The surface this antibody Fv covers on mitochondrial glutaredoxin-2 from Macrostomum lignano spans helices, strands and loops, mixing charged side chains with hydrophobic patches and exposed backbone. Every structure and binding effect here is computed, not measured.

Target: TKFLCSQKIATMASGDTRNWIEEKIASNKVMMFSKSSCPFCTMAKKALDSCGIAYTVEEIEKRKDCSNIQDTLCSMTKSRTVPQVFINGKYIGGGTETKALADQGKLKALVNG

Starting binder: VH: QVQLVQSGAEVKKPGASVKVSCKASGYTFTRYAIHWVRQAPGQGLEWMGWIKPINNRTNFAQIFQGRVTLTRDTSISTAYMDLNRLKSDDTAVYYCARDRSKMGGPLNYGMDVWGAGTTVTVSS VL: DIQMTQSPSSLSASVGDRVTITCQASQDIIRFLNWYQQQPGKAPKLLIYDATSLETGVPSRFSGSGSGTDFTFTISSLQPEDIGTYYCQQSLSGRTFGGGTKLEIK

In silico complex, binder last:
């Protein structure tokens, strides 16, 4: 994990943005923070689709608070990149990790929890 | 300091219901799931279900589906387990336990903080 | 539900012995496995999470290994305070515990 996800940066960005992220994760059984042109985001979507799993996506690239969202996600998951996929409130990883779980046939088990 | 304090022992007759409480302190209650696990005398641990911080969603072990209800009151940091249509083989110690991984955290961190248990005796 | 088969069901060992407990899952659970200790009259205590990760404050003589369906818990040098029952627990789907291993000191 990179030091760019340090507590100092996260503290500056974390107030309303963290509450918003937590609400999204709490309101959606499968939640993804994504950028629509990102290949790893597409990989995660295809993995979820291949398993027949319904998911909610927040595309963040055109939002004015995009960097703040990524900084806050970084403080939470120790990764600043997209996608970030959450199932039942828990971080499972990005595109590569989501695809690996799909390939192992384990994504649906995690969703059903 | 993080702790879970459970309600006192209960004696019930077959067919009755029981409600066990689990009061949390020392951490942000709303960000962690609570599991319920029971242990019959001389037997192993048996997971009953959990209540997640996500809209109070719940999952149960198959054998408890339809008999157990899990709730929480976040204003007093308390989780509840209701078990109905009690039978003699429901006699057990009932534990609440915190899922170590807070909301947004890693998938598998285990159950790190446990209550001391609540003995429920079901006898005629 | 995923079944967890734990062996042995009981064992007796001397202080200083290496103790090994195994746990087998009915299906591939990757590394979604935890180990707990329950001393007599007490609530369970988390020792190892995610198959191999030692919980804070747990002595380094405890270790876990394995992935997939076969998992091993080891105490490298048994101490008198290690008496109790040890449980594995899968966390891929639901939270199924193994049957337990009662450990006694000779």
């Amino acid at each position: 994990t990179k030091f760019l996800c340090s507590q100092k940066i996260a503290t500056m960005a974390s107030g309303d943005t963290r509450n918003w992220i937590e609400e999204k994760i709490a309101s959606n059984k499968v939640m993804m923070f994504s950028k629509s042109s990102c290949p790893f985001c597409t990989m995660a979507k295809k993995a979820l689709d291949s398993c027949g799993i319904a998911y909610t996506v927040e595309e963040i690239e055109k939002r004015k608070d995009c960097s703040n969202i990524q900084d806050t996600l970084c403080s939470m998951t120790k990764s600043r990149t997209v996608p970030q996929v959450f199932i039942n409130g828990k971080y499972i990883g990005g595109g590569t990790e989501t695809k690996a779980l799909a390939d192992q046939g384990k994504l649906k088990a995690l969703v059903n929890g | 300091q993080v702790q879970l304090v459970q309600s006192g022992a209960e004696v019930k007759k077959p067919g009755a219901s029981v409600k066990v409480s689990c009061k949390a302190s020392g951490y942000t209650f709303t960000r962690y799931a609570i599991h319920w696990v029971r242990q019959a005398p001389g037997q192993g641990l048996e997971w009953m279900g959990w209540i997640k911080p996500i809209n109070n969603r719940t999952n149960f072990a198959q054998i408890f589906q339809g008999r157990v209800t899990l709730t929480r009151d976040t204003s007093i940091s308390t989780a509840y387990m209701d078990l109905n249509r009690l039978k003699s083989d429901d006699t057990a110690v009932y534990y609440c336990a915190r899922d170590r991984s807070k909301m947004g955290g890693p998938l598998n961190y285990g159950m790190d903080v446990w209550g001391a248990g609540t003995t429920v005796t079901v006898s005629s | 539900d995923i079944q967890m088969t734990q062996s042995p069901s009981s064992l007796s060992a001397s202080v200083g012995d290496r103790v090994t407990i195994t746990c087998q899952a009915s299906q591939d659970i990757i590394r979604f496995l935890n180990w707990y200790q329950q001393q007599p009259g007490k609530a369970p205590k988390l020792l190892i999470y995610d198959a191999t990760s030692l919980e804070t404050g747990v002595p380094s003589r405890f270790s876990g290994s394995g992935s997939g369906t076969d998992f091993t818990f080891t105490i490298s040098s048994l101490q008198p305070e290690d008496i109790g029952t040890y449980y594995c627990q899968q966390s891929l789907s639901g939270r199924t515990f193994g049957g337990g291993t009662k450990l006694e000191i000779k």

Binder residues carry HC (heavy chain) or LC (light chain); all others belong to the target. Numbering is sequential along each chain. Each mutant is built from, and compared with, the best version so far, the working design.

## Mutant 1: HC R57Y

HC Arg57, in CDR-H2, rests against Lys29. In this model, tyrosine appears to leave the binder about as good at binding the target. The ring keeps that contact, suggesting that it needs no positive charge, while LC Gly94 loses a backbone hydrogen bond to Gly113. Arginine stays.

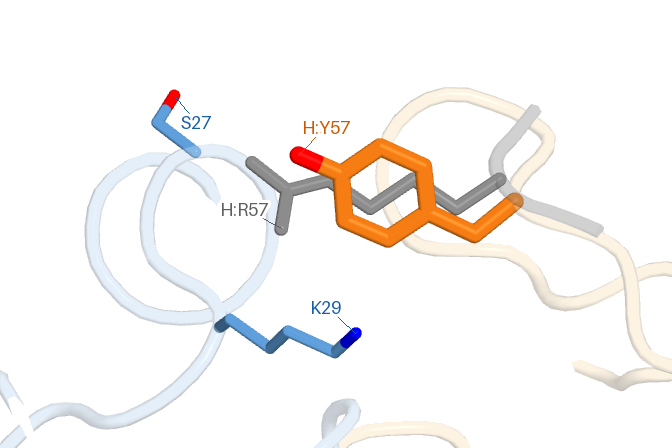
HC R57Y near Ser27 and Lys29, with the old side chain gray, the new one orange and target residues blue. Only one of the repeated predictions is pictured each time, with dashes for its possible hydrogen bonds; some don't hold up in repeat predictions, and the text doesn't count them.

## Mutant 2: LC I30L

LC Ile30, in CDR-L1, lies against the helical residues Gln104 and Lys106. Leucine is predicted to make the binder bind better. It touches the same residues, and HC Lys52 slips off Asn88, so the contacts do not explain the gain. LC I30L joins the working design.

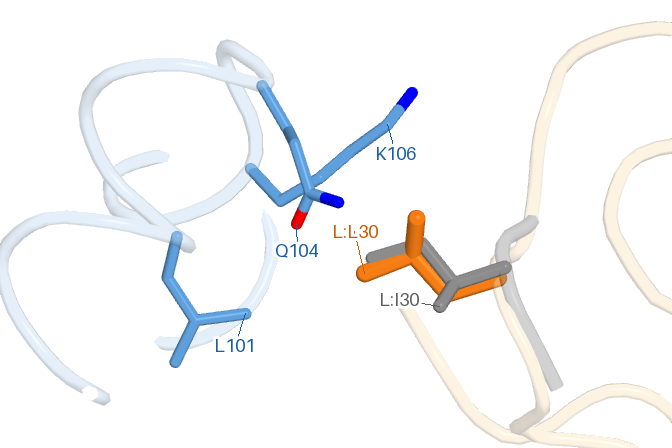
LC I30L beside Leu101, Gln104 and Lys106.

## Mutant 3: HC R31N, HC G104N, LC S93F

HC Arg31, in CDR-H1, forms a salt bridge with Glu22 and touches Arg18. HC Gly104, in CDR-H3, bonds backbone to backbone with Gly89, and LC Ser93, in CDR-L3, meets Ala109. Predicted affinity after these substitutions is greatly reduced, and no reliable pose emerges. Lost charge or added bulk could be responsible. None is kept.

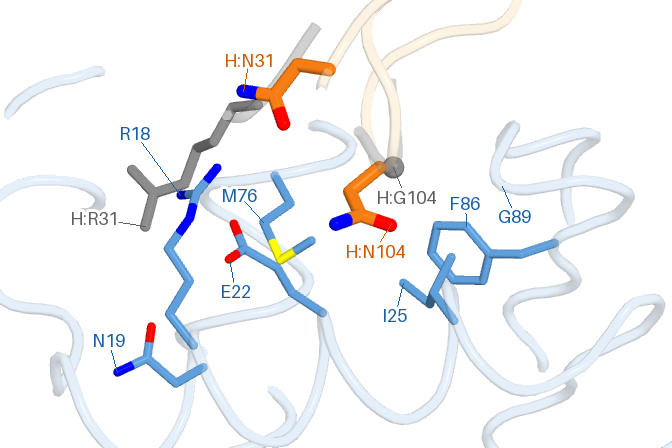
HC G104N and HC R31N with Arg18, Glu22, Phe86 and Gly89.

## Mutant 4: HC M103R

HC Met103, in CDR-H3, nestles against Glu22, Ile25 and Ala26 on a helix. The arginine variant shows a large loss in computed affinity. It gains a salt bridge to Glu22, but HC Arg31 stops packing there and HC Ser101 loses its hydrogen bond to Lys90. A charge probably suits this partly hydrophobic spot poorly and may compete with HC Arg31. Methionine stays.

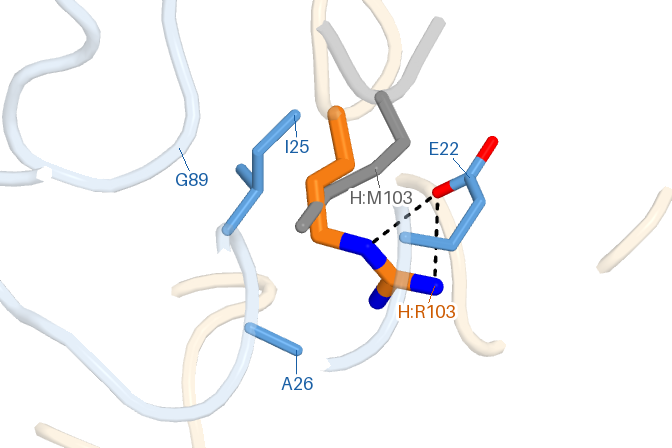
HC M103R among Glu22, Ile25, Ala26 and Gly89.

## Mutant 5: HC D99W, HC M103F, HC G105Y

In CDR-H3, HC Asp99 pairs with Lys90, HC Met103 covers Glu22, Ile25 and Ala26, and HC Gly105 hydrogen-bonds to the Tyr91 backbone. There is reason to expect far weaker binding with aromatics at these positions. The model cannot place the binder with confidence, perhaps because the rings crowd the loop while a salt bridge disappears. The mutant is dropped.

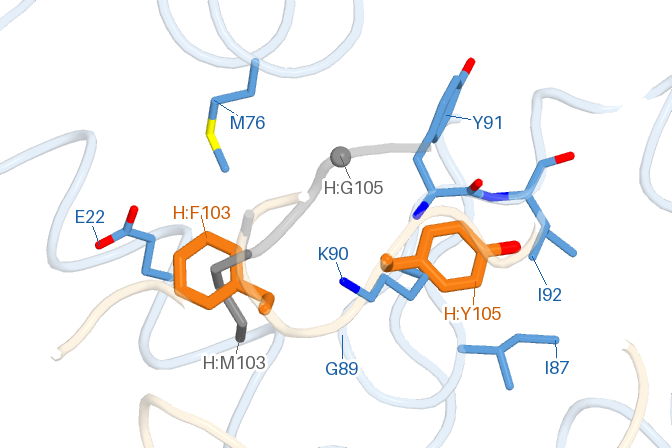
HC G105Y and HC M103F, overlaid on the earlier pose, near Glu22, Gly89, Lys90 and Tyr91.

## Mutant 6: HC M103L, HC L107I, LC G94K

HC Met103 sits on the same helix, HC Leu107 in CDR-H3 touches Lys90 and Leu110, and LC Gly94 in CDR-L3 grazes Gly113. The prediction is improved binding relative to the working design. HC Leu103 additionally reaches Gly89, HC Ile107 adds Ile92, and HC Asn59 gains a hydrogen bond to the Gly113 backbone; LC Lys94 only brushes Asn112 and Gly113. Snugger hydrophobic packing is plausible, but no single substitution can take the credit. All are carried forward.

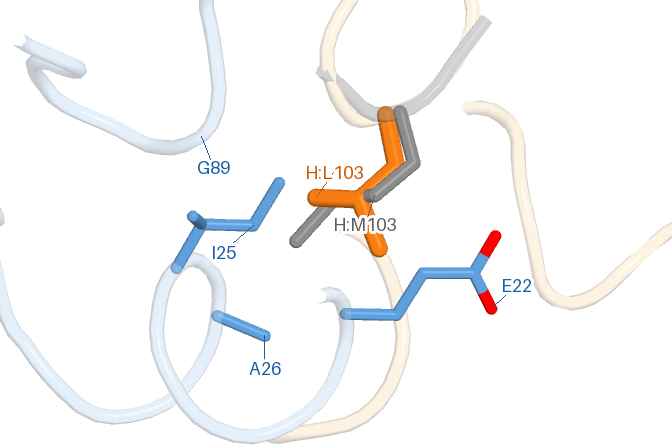
HC M103L with Glu22, Ile25, Ala26 and Gly89.

## Mutant 7: HC S101K

HC Ser101, in CDR-H3, lies against Lys90 and hydrogen-bonds to it through its backbone. Lysine appears to leave the modelled binder much worse at binding, with no dependable pose. A long, positive side chain beside Lys90 likely brings crowding and repulsion. Serine stays.

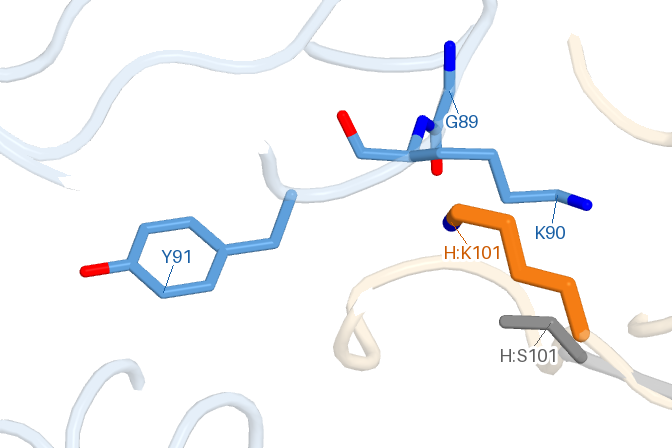
HC S101K, overlaid on the earlier pose, beside Gly89, Lys90 and Tyr91.

## Mutant 8: HC R31Y

HC Arg31 pairs with Glu22, despite the like charge of nearby Arg18. Tyrosine is predicted to make the binder bind far worse. Its placement becomes uncertain, plausibly because a neutral ring cannot replace the salt bridge. Arginine is retained.

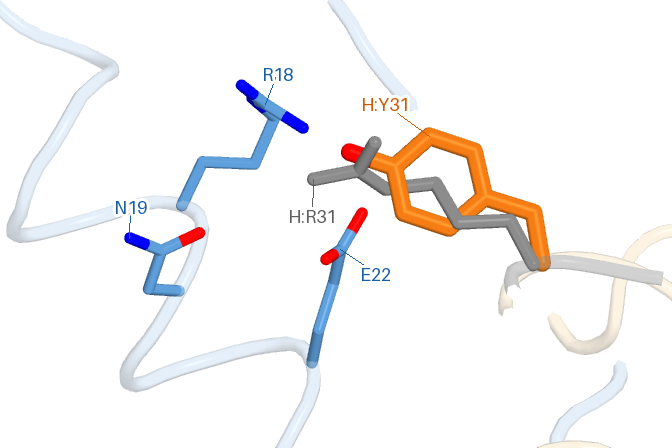
HC R31Y, overlaid on the earlier pose, near Arg18, Asn19 and Glu22.

## Mutant 9: HC D99N, HC I107P, LC L92S

HC Asp99 balances Lys90, HC Ile107 covers Lys90, Ile92 and Leu110, and LC Leu92 in CDR-L3 touches Lys106, Ala109 and Leu110. Expected affinity after these substitutions falls sharply, and no convincing complex forms. Removing a charge along with hydrophobic cover may be too costly, though the effects cannot be separated. The working design stands.

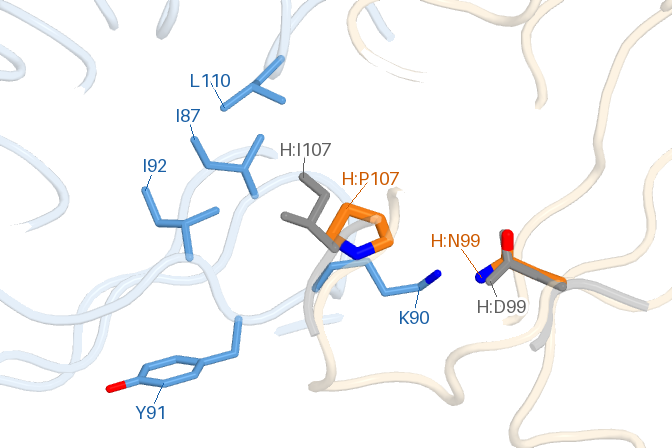
HC I107P and HC D99N, overlaid on the earlier pose, with Lys90, Ile92 and Leu110.

## Mutant 10: HC R57K

HC Arg57 now hydrogen-bonds to the Ser27 backbone. The lysine variant registers a large predicted loss in affinity. It makes no lasting target contact, and HC Lys52 loses a hydrogen bond to Asn88. Since tyrosine is tolerated in the starting design, a broad, flat side chain may matter more here than charge. Lysine is discarded.

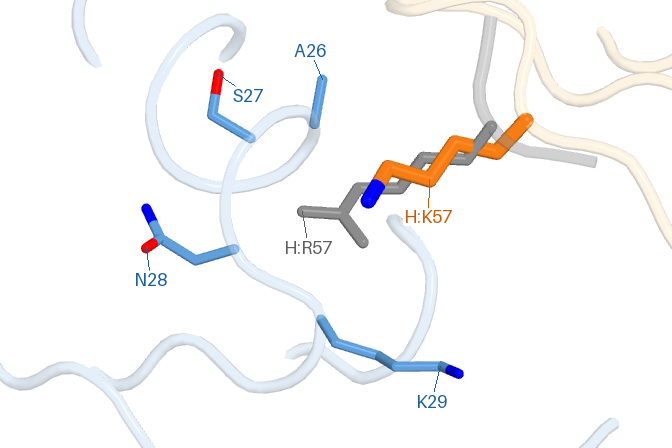
HC R57K near Ala26, Ser27, Asn28 and Lys29.

## Mutant 11: HC R31G

Glycine removes the HC Arg31 side chain that pairs with Glu22. Binding is expected to be weaker. HC Gly31 has no stable hold on the target, and contacts also lapse between HC Lys52 and Asn88, HC Ile54 and Glu22, and LC Ser93 and Ala109. Losing the salt bridge probably explains both this result and tyrosine's, whose bulk may add to the cost. Arginine stays.

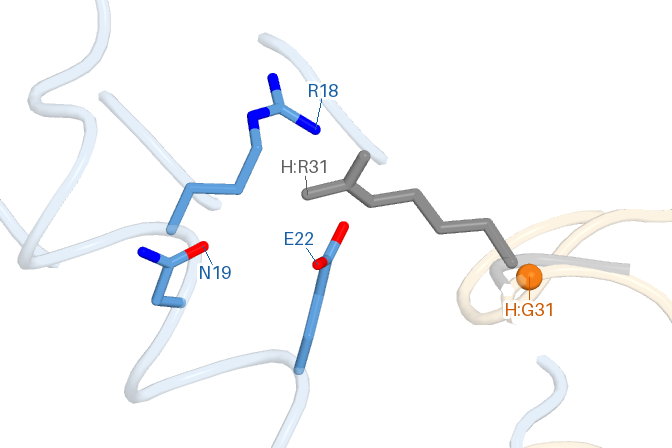
HC R31G beside Arg18, Asn19 and Glu22.

## Mutant 12: HC I107D

HC Ile107 lies over Lys90, Ile92 and Leu110. With aspartate, modelled binding is greatly weakened relative to the working design, and the pose is unresolved. Burying a carboxylate against hydrophobic residues likely costs more than any attraction to Lys90 repays. Isoleucine remains.

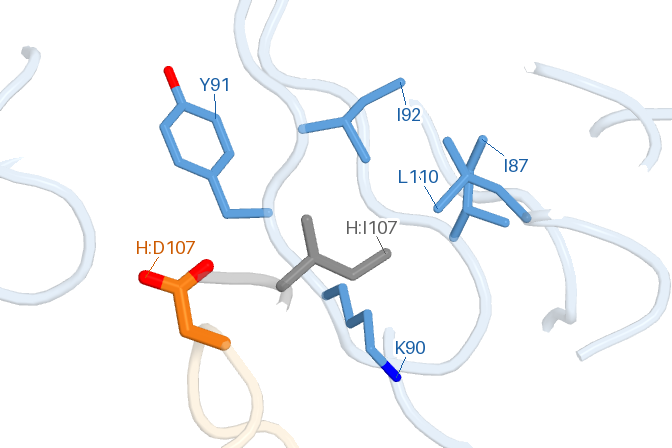
HC I107D among Lys90, Tyr91, Ile92 and Leu110.

## Mutant 13: HC K52I

HC Lys52, in CDR-H2, touches and hydrogen-bonds to the loop residue Asn88. In this model, isoleucine appears to leave the binder better at binding. It only skims Ala26 and Asn88, but HC Trp50 now packs against Asn88, HC Arg57 hydrogen-bonds to it, and LC Lys94 bonds backbone to backbone with Gly113. Meanwhile, HC Ile54 leaves Ala26 and HC Asn59 releases Gly113. The shorter side chain may let its neighbours close around Asn88. HC K52I is adopted.

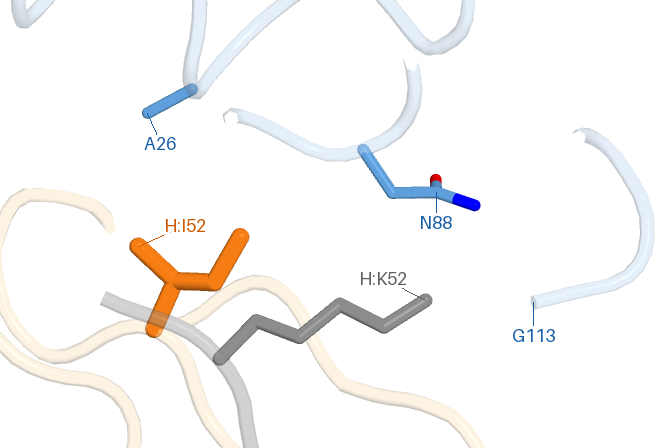
HC K52I with Ala26, Asn88 and Gly113.

## Mutant 14: HC R57E, HC P106L, LC R95A

HC Arg57 now hydrogen-bonds to Asn88 and the Ala26 backbone while touching Lys29. HC Pro106, in CDR-H3, grazes Lys90 and Tyr91, and LC Arg95, in CDR-L3, hydrogen-bonds to the Gly113 backbone. Together, the substitutions are predicted to make binding much worse, leaving no trustworthy pose. Lost arginine hydrogen bonds or a loosened loop could be responsible. None is retained.

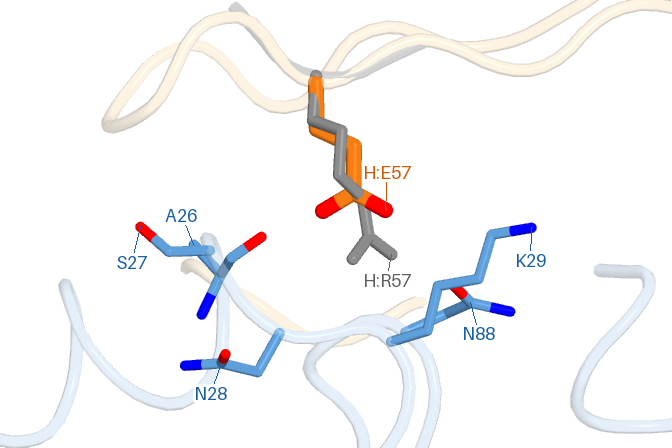
HC R57E, overlaid on the earlier pose, near Ala26, Lys29 and Asn88.

## Mutant 15: HC I54G, HC G104R, HC I107Y

HC Ile54, in CDR-H2, rests on Glu22, HC Gly104 bonds to the Gly89 backbone, and HC Ile107 covers Lys90, Ile92 and Leu110. Computed affinity after these substitutions is far lower, with no settled pose. Larger residues may push CDR-H3 off the target, but the cause is not isolated. The working design is unchanged.

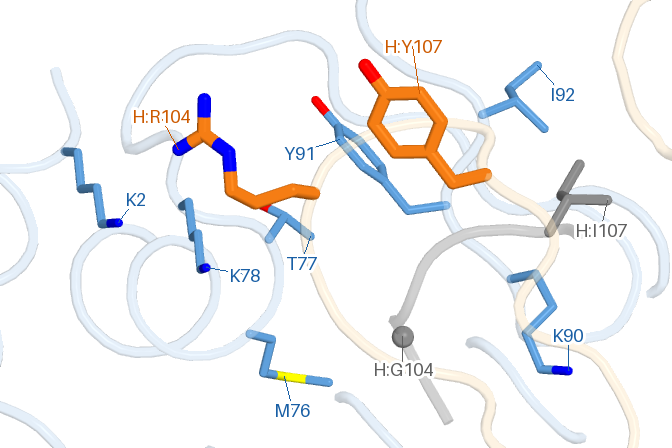
HC G104R and HC I107Y, overlaid on the earlier pose, near Met76, Lys90, Tyr91 and Ile92.

## What this target wants

The best design carries HC K52I, M103L and L107I with LC I30L and G94K. It is predicted to bind far better than the start, through a confidently modelled interface.

Final binder: VH: QVQLVQSGAEVKKPGASVKVSCKASGYTFTRYAIHWVRQAPGQGLEWMGWIIPINNRTNFAQIFQGRVTLTRDTSISTAYMDLNRLKSDDTAVYYCARDRSKLGGPINYGMDVWGAGTTVTVSS VL: DIQMTQSPSSLSASVGDRVTITCQASQDILRFLNWYQQQPGKAPKLLIYDATSLETGVPSRFSGSGSGTDFTFTISSLQPEDIGTYYCQQSLSKRTFGGGTKLEIK

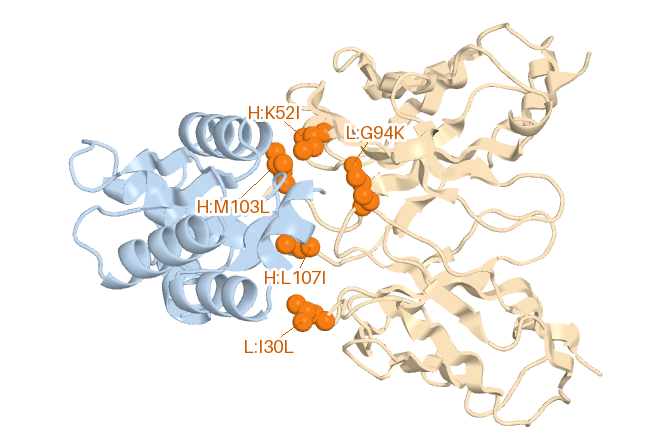
The final complex, with the target pale blue, the binder pale orange and side chains that differ from the start as orange spheres.

The predictions favor an interface centred on CDR-H3, with aliphatic side chains at HC 103 against Ile25 and Ala26 and at HC 107 over Ile92 and Leu110. Small HC Ser101 fits beside Lys90. HC Asp99 pairs with that lysine, and HC Gly104 and Gly105 bond to the target backbone, though these last three are changed only in combinations.

Around this core, the model prefers HC Arg31 facing Glu22, HC Arg57 and Ile52 near Asn88, and LC Leu30 against Lys106, with LC Leu92 and Phe32 covering Leu110. It disfavors arginine at HC 103, aspartate at HC 107, lysine at HC 57 or 101, and giving up the HC Arg31 salt bridge. Combinations that put bulky side chains in place of the CDR-H3 glycines also fare poorly.